The target is a Trm112 family protein from Candidatus Nitrosotalea sp. TS.

Target sequence: MEILACPIDKHFPLDIFEVLSKEDVISEGAIFCSKCSRFYPIIDEIPIMLPDELRDKNQEMEFLKKYKDKLPEKIVSKGTPWHL

Starting nanobody, numbered sequentially along the chain: EVQLVESGGGLVQAGGSLRLSCAASGRTISTYTMGWFRQAPGKERTFVARILAGDGDTYYADSVKGRFTISRDNAKNTVYLQMNSLKPEDTAIYYCAAIALSYDGKLRRYWGQGTQVTVSS

Structure prediction before any mutation:
């Protein structure tokens, strides 16, 4: 499936923010649902498109700290399920 | 996969205007984040403008704010870059780009072939 939809509310299209890429694959970045304000990190080329209860808060808080200057405030400071 | 074809480049005098087009095939552009990048002679490819798939918000490099406008026509499956008040420093190959989910589950950026813009003084 080439359509990327929010796993919570099925909203699409989603907004994609690249931080790093290798050979045109996004290796680090974020996906954002404008309907529910959830973000989903891309870590080591893997989009973590999971419900909140299956996500690793500690890993994602470290991700946000690492990339706070590269991602928009709607993700870093105001994003769901957590933010800095 | 998505295929992107740029057009509308050319030679223009400083202060002039050009409108670049990027026609997409294979997939509907309304589902992608689309953008324009440019590569000046001897330089790395740099960001120019982006239009988000969702709410359609636009983003611009500081060097082009107020002069360039990115827009999208979903019925024609085409993204545009309106370039006004052109300067010789805008001389570059302009590339259209899309970010899309590929079949292997990874997000990839796809590039067009590029269109040359030359701004003479």
């Amino acid at each position: 499936m080439e359509i990327l939809a929010c796993p919570i509310d099925k909203h699409f299209p989603l907004d994609i923010f690249e931080v790093l890429s290798k050979e045109d694959v996004i290796s680090e970045g974020a996906i954002f649902c404008s309907k529910c304000s959830r973000f989903y990190p891309i870590i080591d080329e893997i989009p973590i498109m999971l419900p909140d209860e299956l996500r690793d808060k500690n890993q994602e808080m470290e991700f946000l700290k690492k990339y706070k200057d590269k991602l928009p405030e709607k993700i870093v400071s105001k994003g769901t399920p957590w933010h800095l | 996969e998505v295929q992107l074809v740029e057009s509308g480049g050319g030679l223009v005098q400083a202060g002039g205007s050009l409108r670049l087009s990027c026609a997409a095939s294979g997939r509907t552009i309304s589902t992608y984040t689309m953008g324009w990048f440019r590569q000046a002679p001897g330089k790395e490819r740099t960001f120019v403008a982006r239009i988000l798939a969702g709410d359609g918000d636009t983003y611009y490099a500081d060097s082009v704010k107020g002069r360039f406008t990115i827009s999208r026509d979903n019925a024609k499956n085409t993204v545009y870059l309106q370039m006004n008040s052109l300067k010789p420093e805008d001389t570059a190959i302009y590339y259209c780009a899309a970010i899309a989910l590929s079949y292997d589950g990874k997000l990839r950026r796809y590039w067009g072939q590029g269109t040359q813009v030359t701004v003479s003084s």

All structures and binding effects described here are predicted by computation, and none has been measured.

## Mutant 1: L107I

In the starting design, the first template, CDR3 residue L107 sits against target I16, I26, I31 and I42 and forms a backbone hydrogen bond with I26. L107I is predicted to leave binding essentially unchanged, so leucine stays. Isoleucine keeps the backbone bond and trades target I31 for P47, which suggests that this hydrophobic patch accepts either shape.

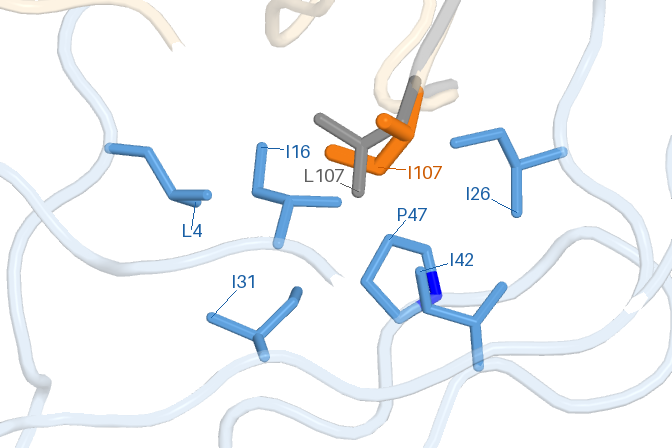
L107I, with the old side chain gray, the new one orange, and target residues including I16, I26, I42 and P47 blue. Only one of the repeated predictions is pictured each time, with dashes for its possible hydrogen bonds; the text follows the consensus of the predictions, so the two can differ.

## Mutant 2: T33D

T33 in CDR1 only grazes target I16. With T33D, predicted binding comes out stronger than for the template, and the mutation is kept. The aspartate hydrogen-bonds to the backbone of target I16, which may outweigh its closeness to the negative target D15 and the loss of binder T31's contact with target F12.

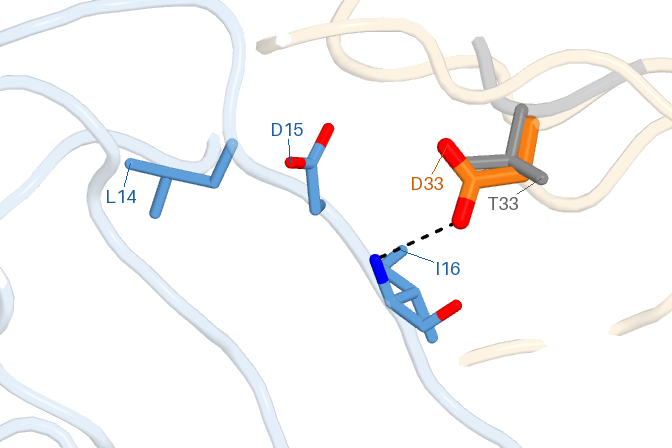
T33D beside target L14, D15 and I16.

## Mutant 3: D33F/D55A

Binder D33 bonds to target I16, while D55 in CDR2 makes a backbone hydrogen bond to target D15 and a salt bridge with K74. The modeled complex suggests that D33F/D55A makes little difference to binding, and the template stands. F33 finds no stable contact, and A55 keeps only the backbone bond. Relief from repulsion near target D15 may offset the lost polar interactions.

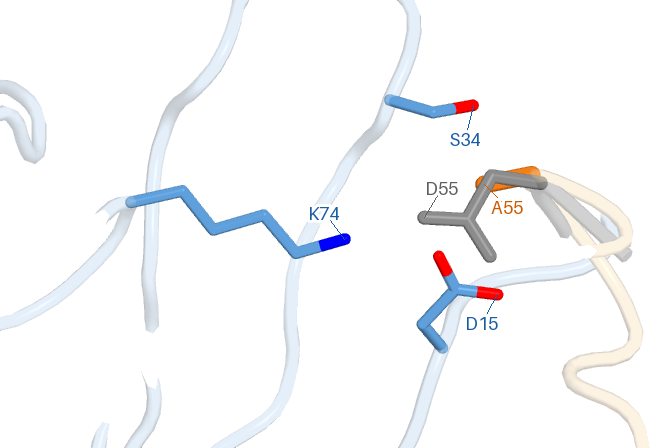
D55A near target D15, S34 and K74.

## Mutant 4: T31F/G54R

T31 in CDR1 brushes target F12, P13 and L14, and the backbone of G54 in CDR2 bonds to target D15. T31F/G54R is predicted to weaken binding and is dropped. F31 meets target I3 and F12, while R54 reaches target H11, P13 and S34 but loses the D15 bond. That loss may matter, though this pair alone cannot separate the mutations.

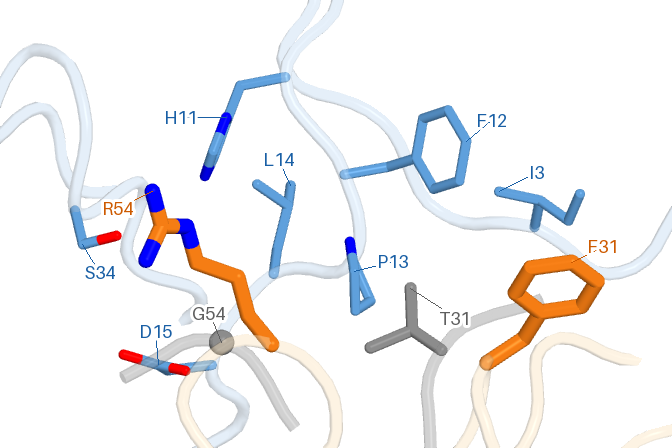
T31F/G54R with target I3, H11, F12, P13, D15 and S34.

## Mutant 5: L107Q

The template's L107 nestles among target L4, I16, I26, I31 and I42. With L107Q, computed binding comes out far weaker than for the template. The complex cannot be modeled reliably, so the new contacts are unknown. A polar amide is probably a poor match for these aliphatic side chains.

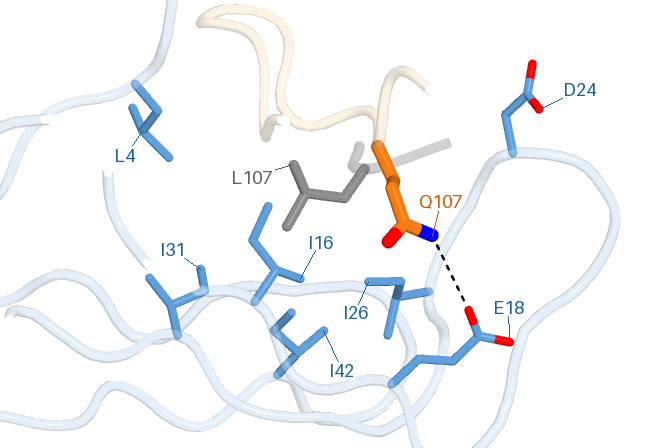
L107Q with target L4, I16, I26, I31 and I42.

## Mutant 6: T31F

Binder T31, in light contact with target F12, P13 and L14, now changes alone. The model suggests that T31F leaves binding about where it is, and threonine stays. The ring rests on target I3 and F12 without evident benefit. Since the template is the same, this points to G54R as the liability in mutant 4.

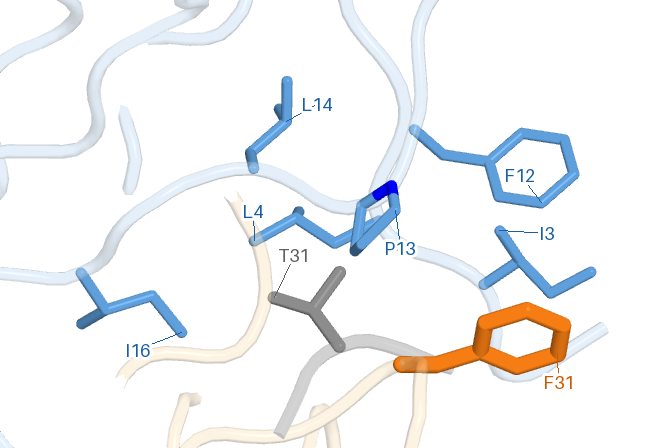
T31F near target I3, F12, P13 and L14.

## Mutant 7: R27M/R50W

R27 in CDR1 has no consistent target partner, and R50 in CDR2 skims target I16 and F17. R27M/R50W weakens predicted binding and is not kept. M27 touches target M1, as does binder Y32, while W50 only grazes target I16. These contacts do not explain the decline, although removing positive charge may be costly against an acidic surface.

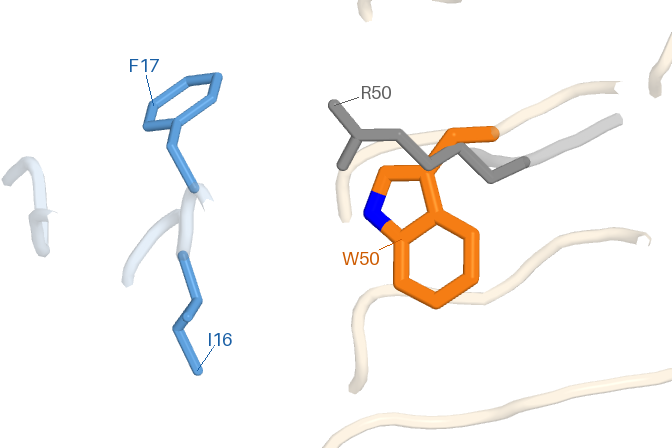
R50W beside target I16 and F17.

## Mutant 8: L107E

This mutation puts a carboxylate where binder L107 meets target L4, I16, I26, I31 and I42. With L107E, binding is predicted to be far weaker than for the template, and no dependable binding geometry emerges. The likely cause is the cost of stripping water from a charge to bury it among nonpolar residues.

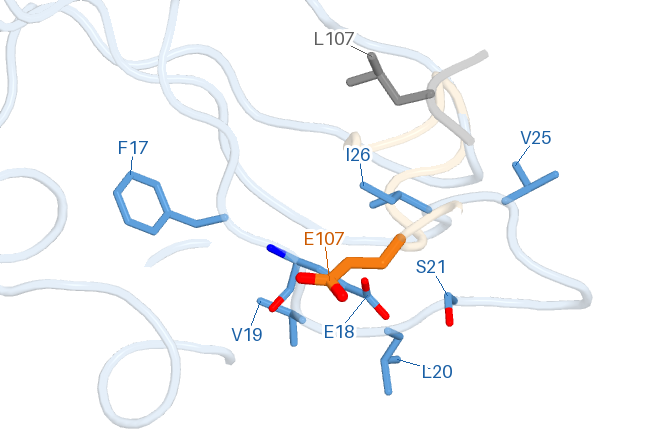
L107E laid onto the template's pose, with target F17, E18, V25 and I26.

## Mutant 9: L52N

L52 in CDR2 lies against target D15 and F17. The modeled complex suggests that L52N tightens binding, and this mutant becomes the template. N52 stays on target D15 and lets go of F17, while binder L101 gains contact with target I3. A polar amide may be a better neighbor than leucine for the charged D15.

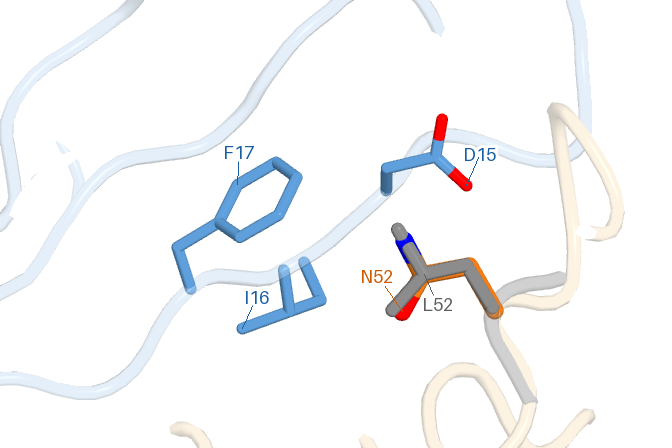
L52N beside target D15, I16 and F17.

## Mutant 10: R109K

R109 in CDR3 forms a salt bridge with target E18 and a backbone hydrogen bond with D24. R109K is predicted to weaken binding, so arginine stays. Lysine keeps both interactions and adds a hydrogen bond to target S21, while binder Y32 shifts from target L4 and I16 to M1. The local contacts do not explain the loss, though arginine's broader charged group may suit E18 better.

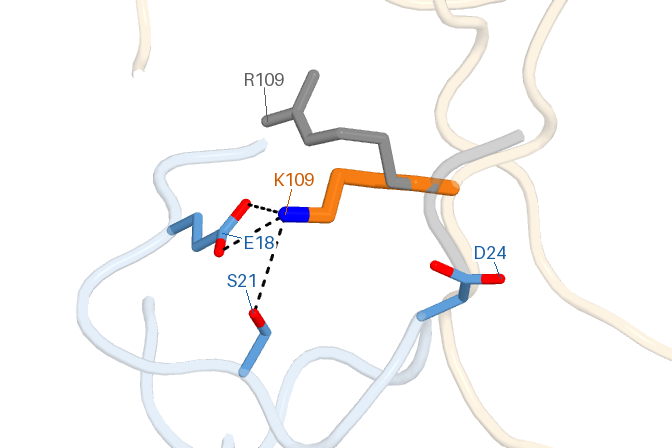
R109K with target E18, S21 and D24.

## Mutant 11: A100I/R109K

A100 in CDR3 makes no lasting target contact, while R109 engages target E18 and D24. With A100I/R109K, modeled binding comes out weaker than for the template, and the pair is dropped. I100 finds no partner, and K109 again contacts target E18, S21 and D24. Given mutant 10, the lysine is the likelier cause.

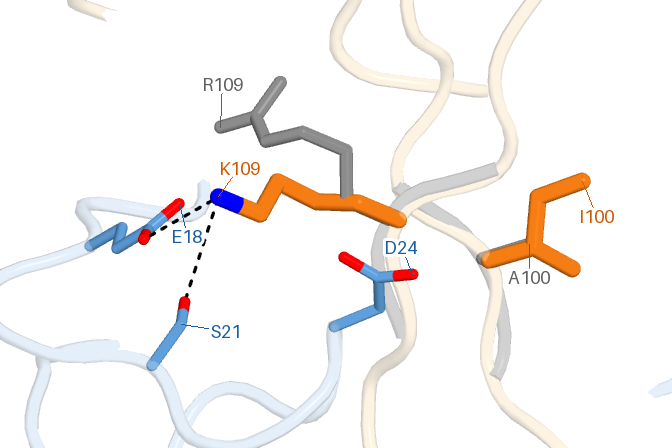
A100I/R109K with target E18, S21 and D24.

## Mutant 12: D55S/A100I

Binder D55 pairs with target K74 but presses against the like-charged D15, and binder A100 has no stable contact. The model suggests that D55S/A100I tightens binding, and both mutations carry forward. S55 gives up the salt bridge, keeps its backbone bond and adds another hydrogen bond to target D15. I100 reaches target M1, and binder D33 engages target I16 as Y32 withdraws. Replacing repulsion with a hydrogen bond is a plausible reason, but neither mutation is tested alone.

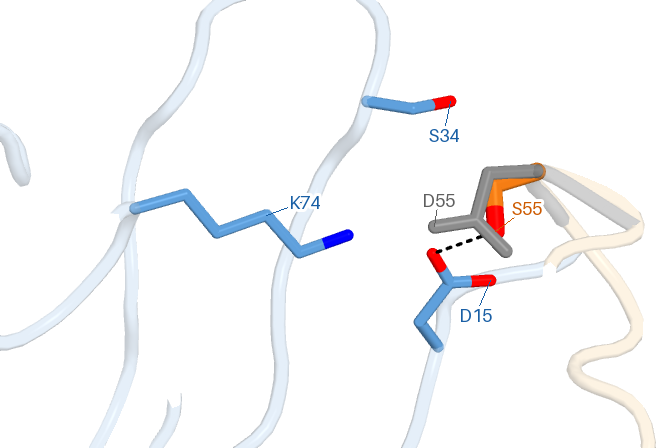
D55S near target D15, S34 and K74.

## Mutant 13: K106V/R109T

K106 in CDR3 leans on target V25 and forms a salt bridge with E45, while binder R109 pairs with target E18. K106V/R109T is predicted to weaken binding and is not kept. The V25 contact and the backbone bond to target D24 survive, but both salt bridges disappear, which probably accounts for the decline.

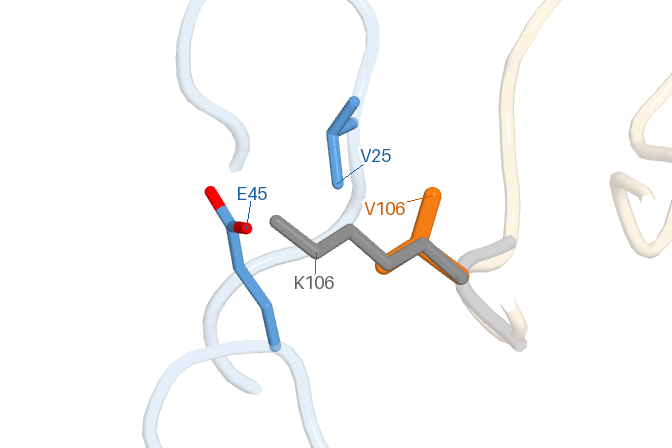
K106V beside target V25 and E45.

## Mutant 14: S55K/L107P

Binder S55 hydrogen-bonds to target D15, and L107 fills the hydrophobic patch while bonding to the backbone of target I26. With S55K/L107P, predicted binding comes out far weaker than for the template, and the nanobody cannot be placed with confidence. Proline lacks both leucine's reach and a backbone NH, making it the main suspect, though K55 may contribute.

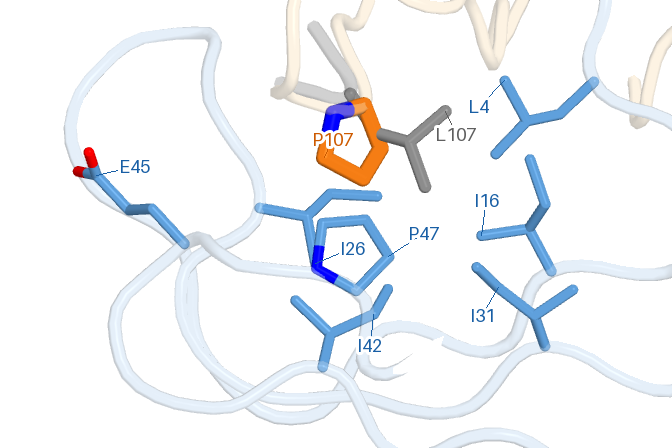
L107P with target L4, I16, I26, I31 and I42.

## Mutant 15: S102T/K106E

S102 in CDR3 brushes target M1 and E2, and K106 contacts target V25 and E45. The modeled complex suggests that S102T/K106E greatly loosens binding, so the template stands. T102 touches target M1, but E106 disengages, and neighboring L107 loses its backbone bond to target I26. Repulsion from target E45 may displace the loop, although the charge reversal is not tested alone.

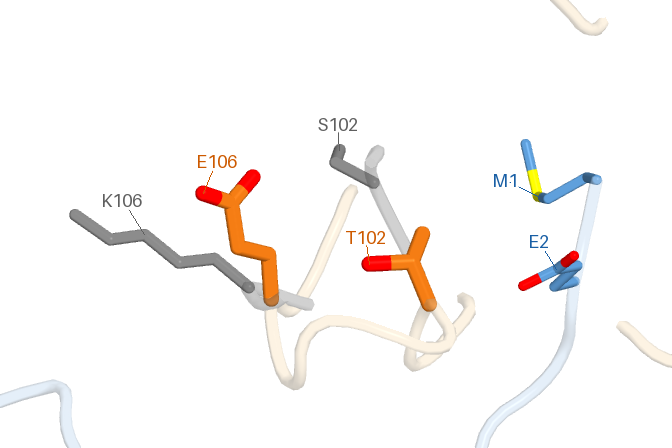
S102T/K106E, with the template laid onto the new pose, near target M1 and E2.

## Mutant 16: L107G

This mutation removes the side chain with which binder L107 touches target L4, I16, I26, I31 and I42. L107G sharply weakens predicted binding and is dropped. The backbone bond to target I26 persists, but the packing is gone, and binder I99 and L101 lose contact with target I26 and E2, respectively. The backbone bond alone appears insufficient to anchor CDR3.

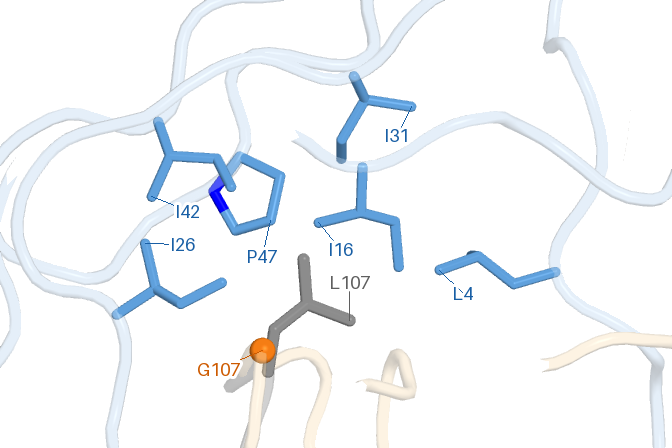
L107G facing target L4, I16, I26, I31 and I42.

## Mutant 17: G54Q/L107S

Binder G54 bonds through its backbone to target D15, and L107 occupies the hydrophobic patch. With G54Q/L107S, computed binding comes out far weaker than for the template. Q54 keeps the D15 bond and adds hydrogen bonds to target P13 and S34, while S107 contacts only target I26. In light of the other mutants at 107, losing leucine probably dominates.

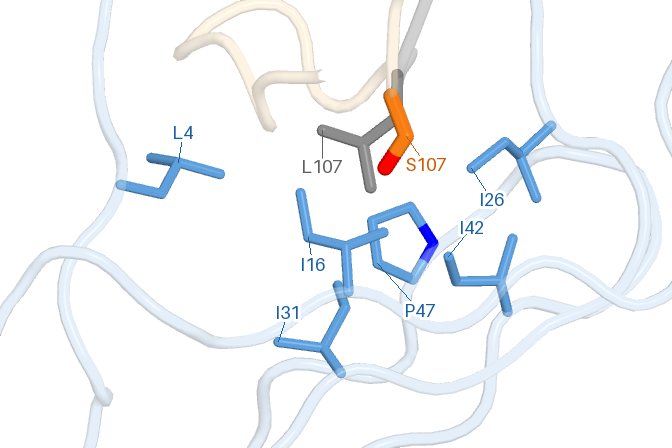
L107S facing target L4, I16, I26, I31 and I42.

## Mutant 18: D33E

Binder D33 touches target I16 and bonds to its backbone, close to D15. The model suggests that D33E does not appreciably change binding, and aspartate stays. Glutamate keeps both the hydrogen bond and the like-charge proximity to target D15, so either length seems acceptable.

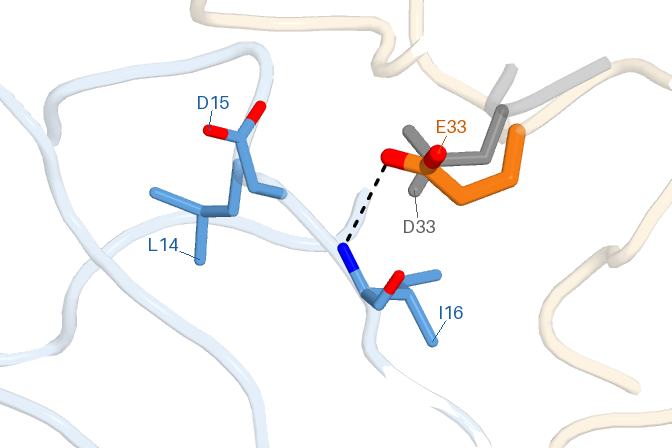
D33E beside target L14, D15 and I16.

## Mutant 19: T31F/Y32D

In this template, T31 grazes target F12 and P13, and its CDR1 neighbor Y32 has no stable contact. T31F/Y32D is predicted to strengthen binding, and both mutations are kept. F31 spreads across target M1, I3, F12 and P13, while D32 has no steady partner. Binder R27 bonds to the backbone of target E2, and I100 leaves target M1. D32 may give the ring room to settle, but T31F alone is tested only on an earlier template, so the credit remains uncertain.

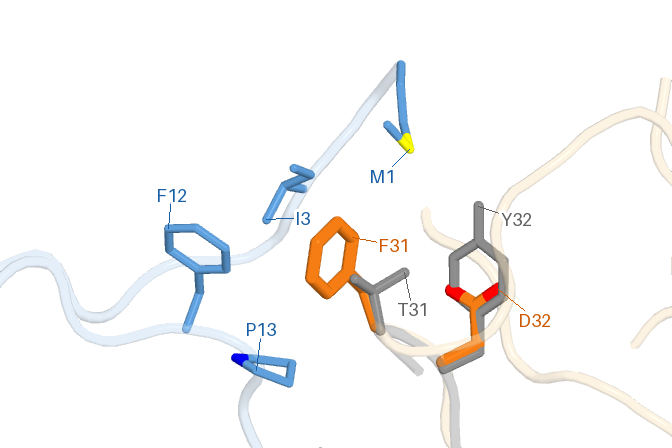
T31F/Y32D with target M1, I3, F12 and P13.

## The final design

The best design is mutant 19, which carries T31F/Y32D/T33D/L52N/D55S/A100I. It is predicted to bind far more strongly than the starting nanobody, and its interface is modeled with confidence.

Final sequence: EVQLVESGGGLVQAGGSLRLSCAASGRTISFDDMGWFRQAPGKERTFVARINAGSGDTYYADSVKGRFTISRDNAKNTVYLQMNSLKPEDTAIYYCAAIILSYDGKLRRYWGQGTQVTVSS

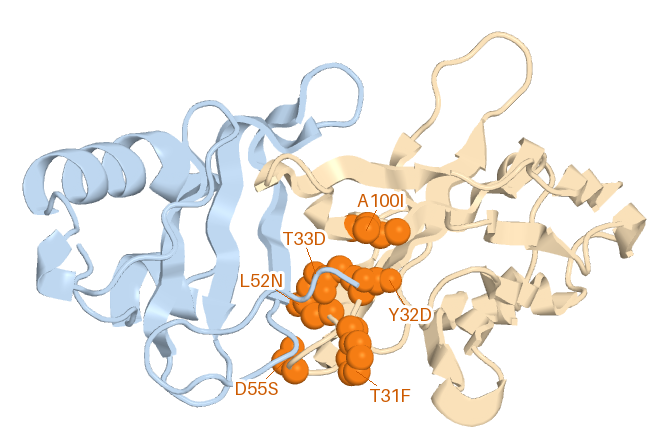
The final complex, with the target pale blue, the binder pale orange and side chains that differ from the start as orange spheres.

## What this target wants

Above all, the predictions favor a large aliphatic side chain at binder position 107, facing the patch around target I16, I26 and I42. Leucine and isoleucine serve about equally, whereas every mutant with a polar residue, glycine or proline there fares far worse. They also favor flanking positive charges, with K106 opposite target E45 and R109 opposite target E18. Lysine is a poorer choice at 109, and mutants that remove both charges or reverse the one at 106 lose predicted binding.

Around target D15 and I16, the models favor polar binder residues: aspartate or glutamate at 33, asparagine at 52, and serine at 55, the last tested only alongside I100. Glycine is the safest choice at 54, where arginine appears harmful, and R27M/R50W is also disfavored. Near target I3 and F12, binder F31 is favored in combination with D32. Added contacts alone are a poor guide, since several mutants gain them without any predicted improvement in binding.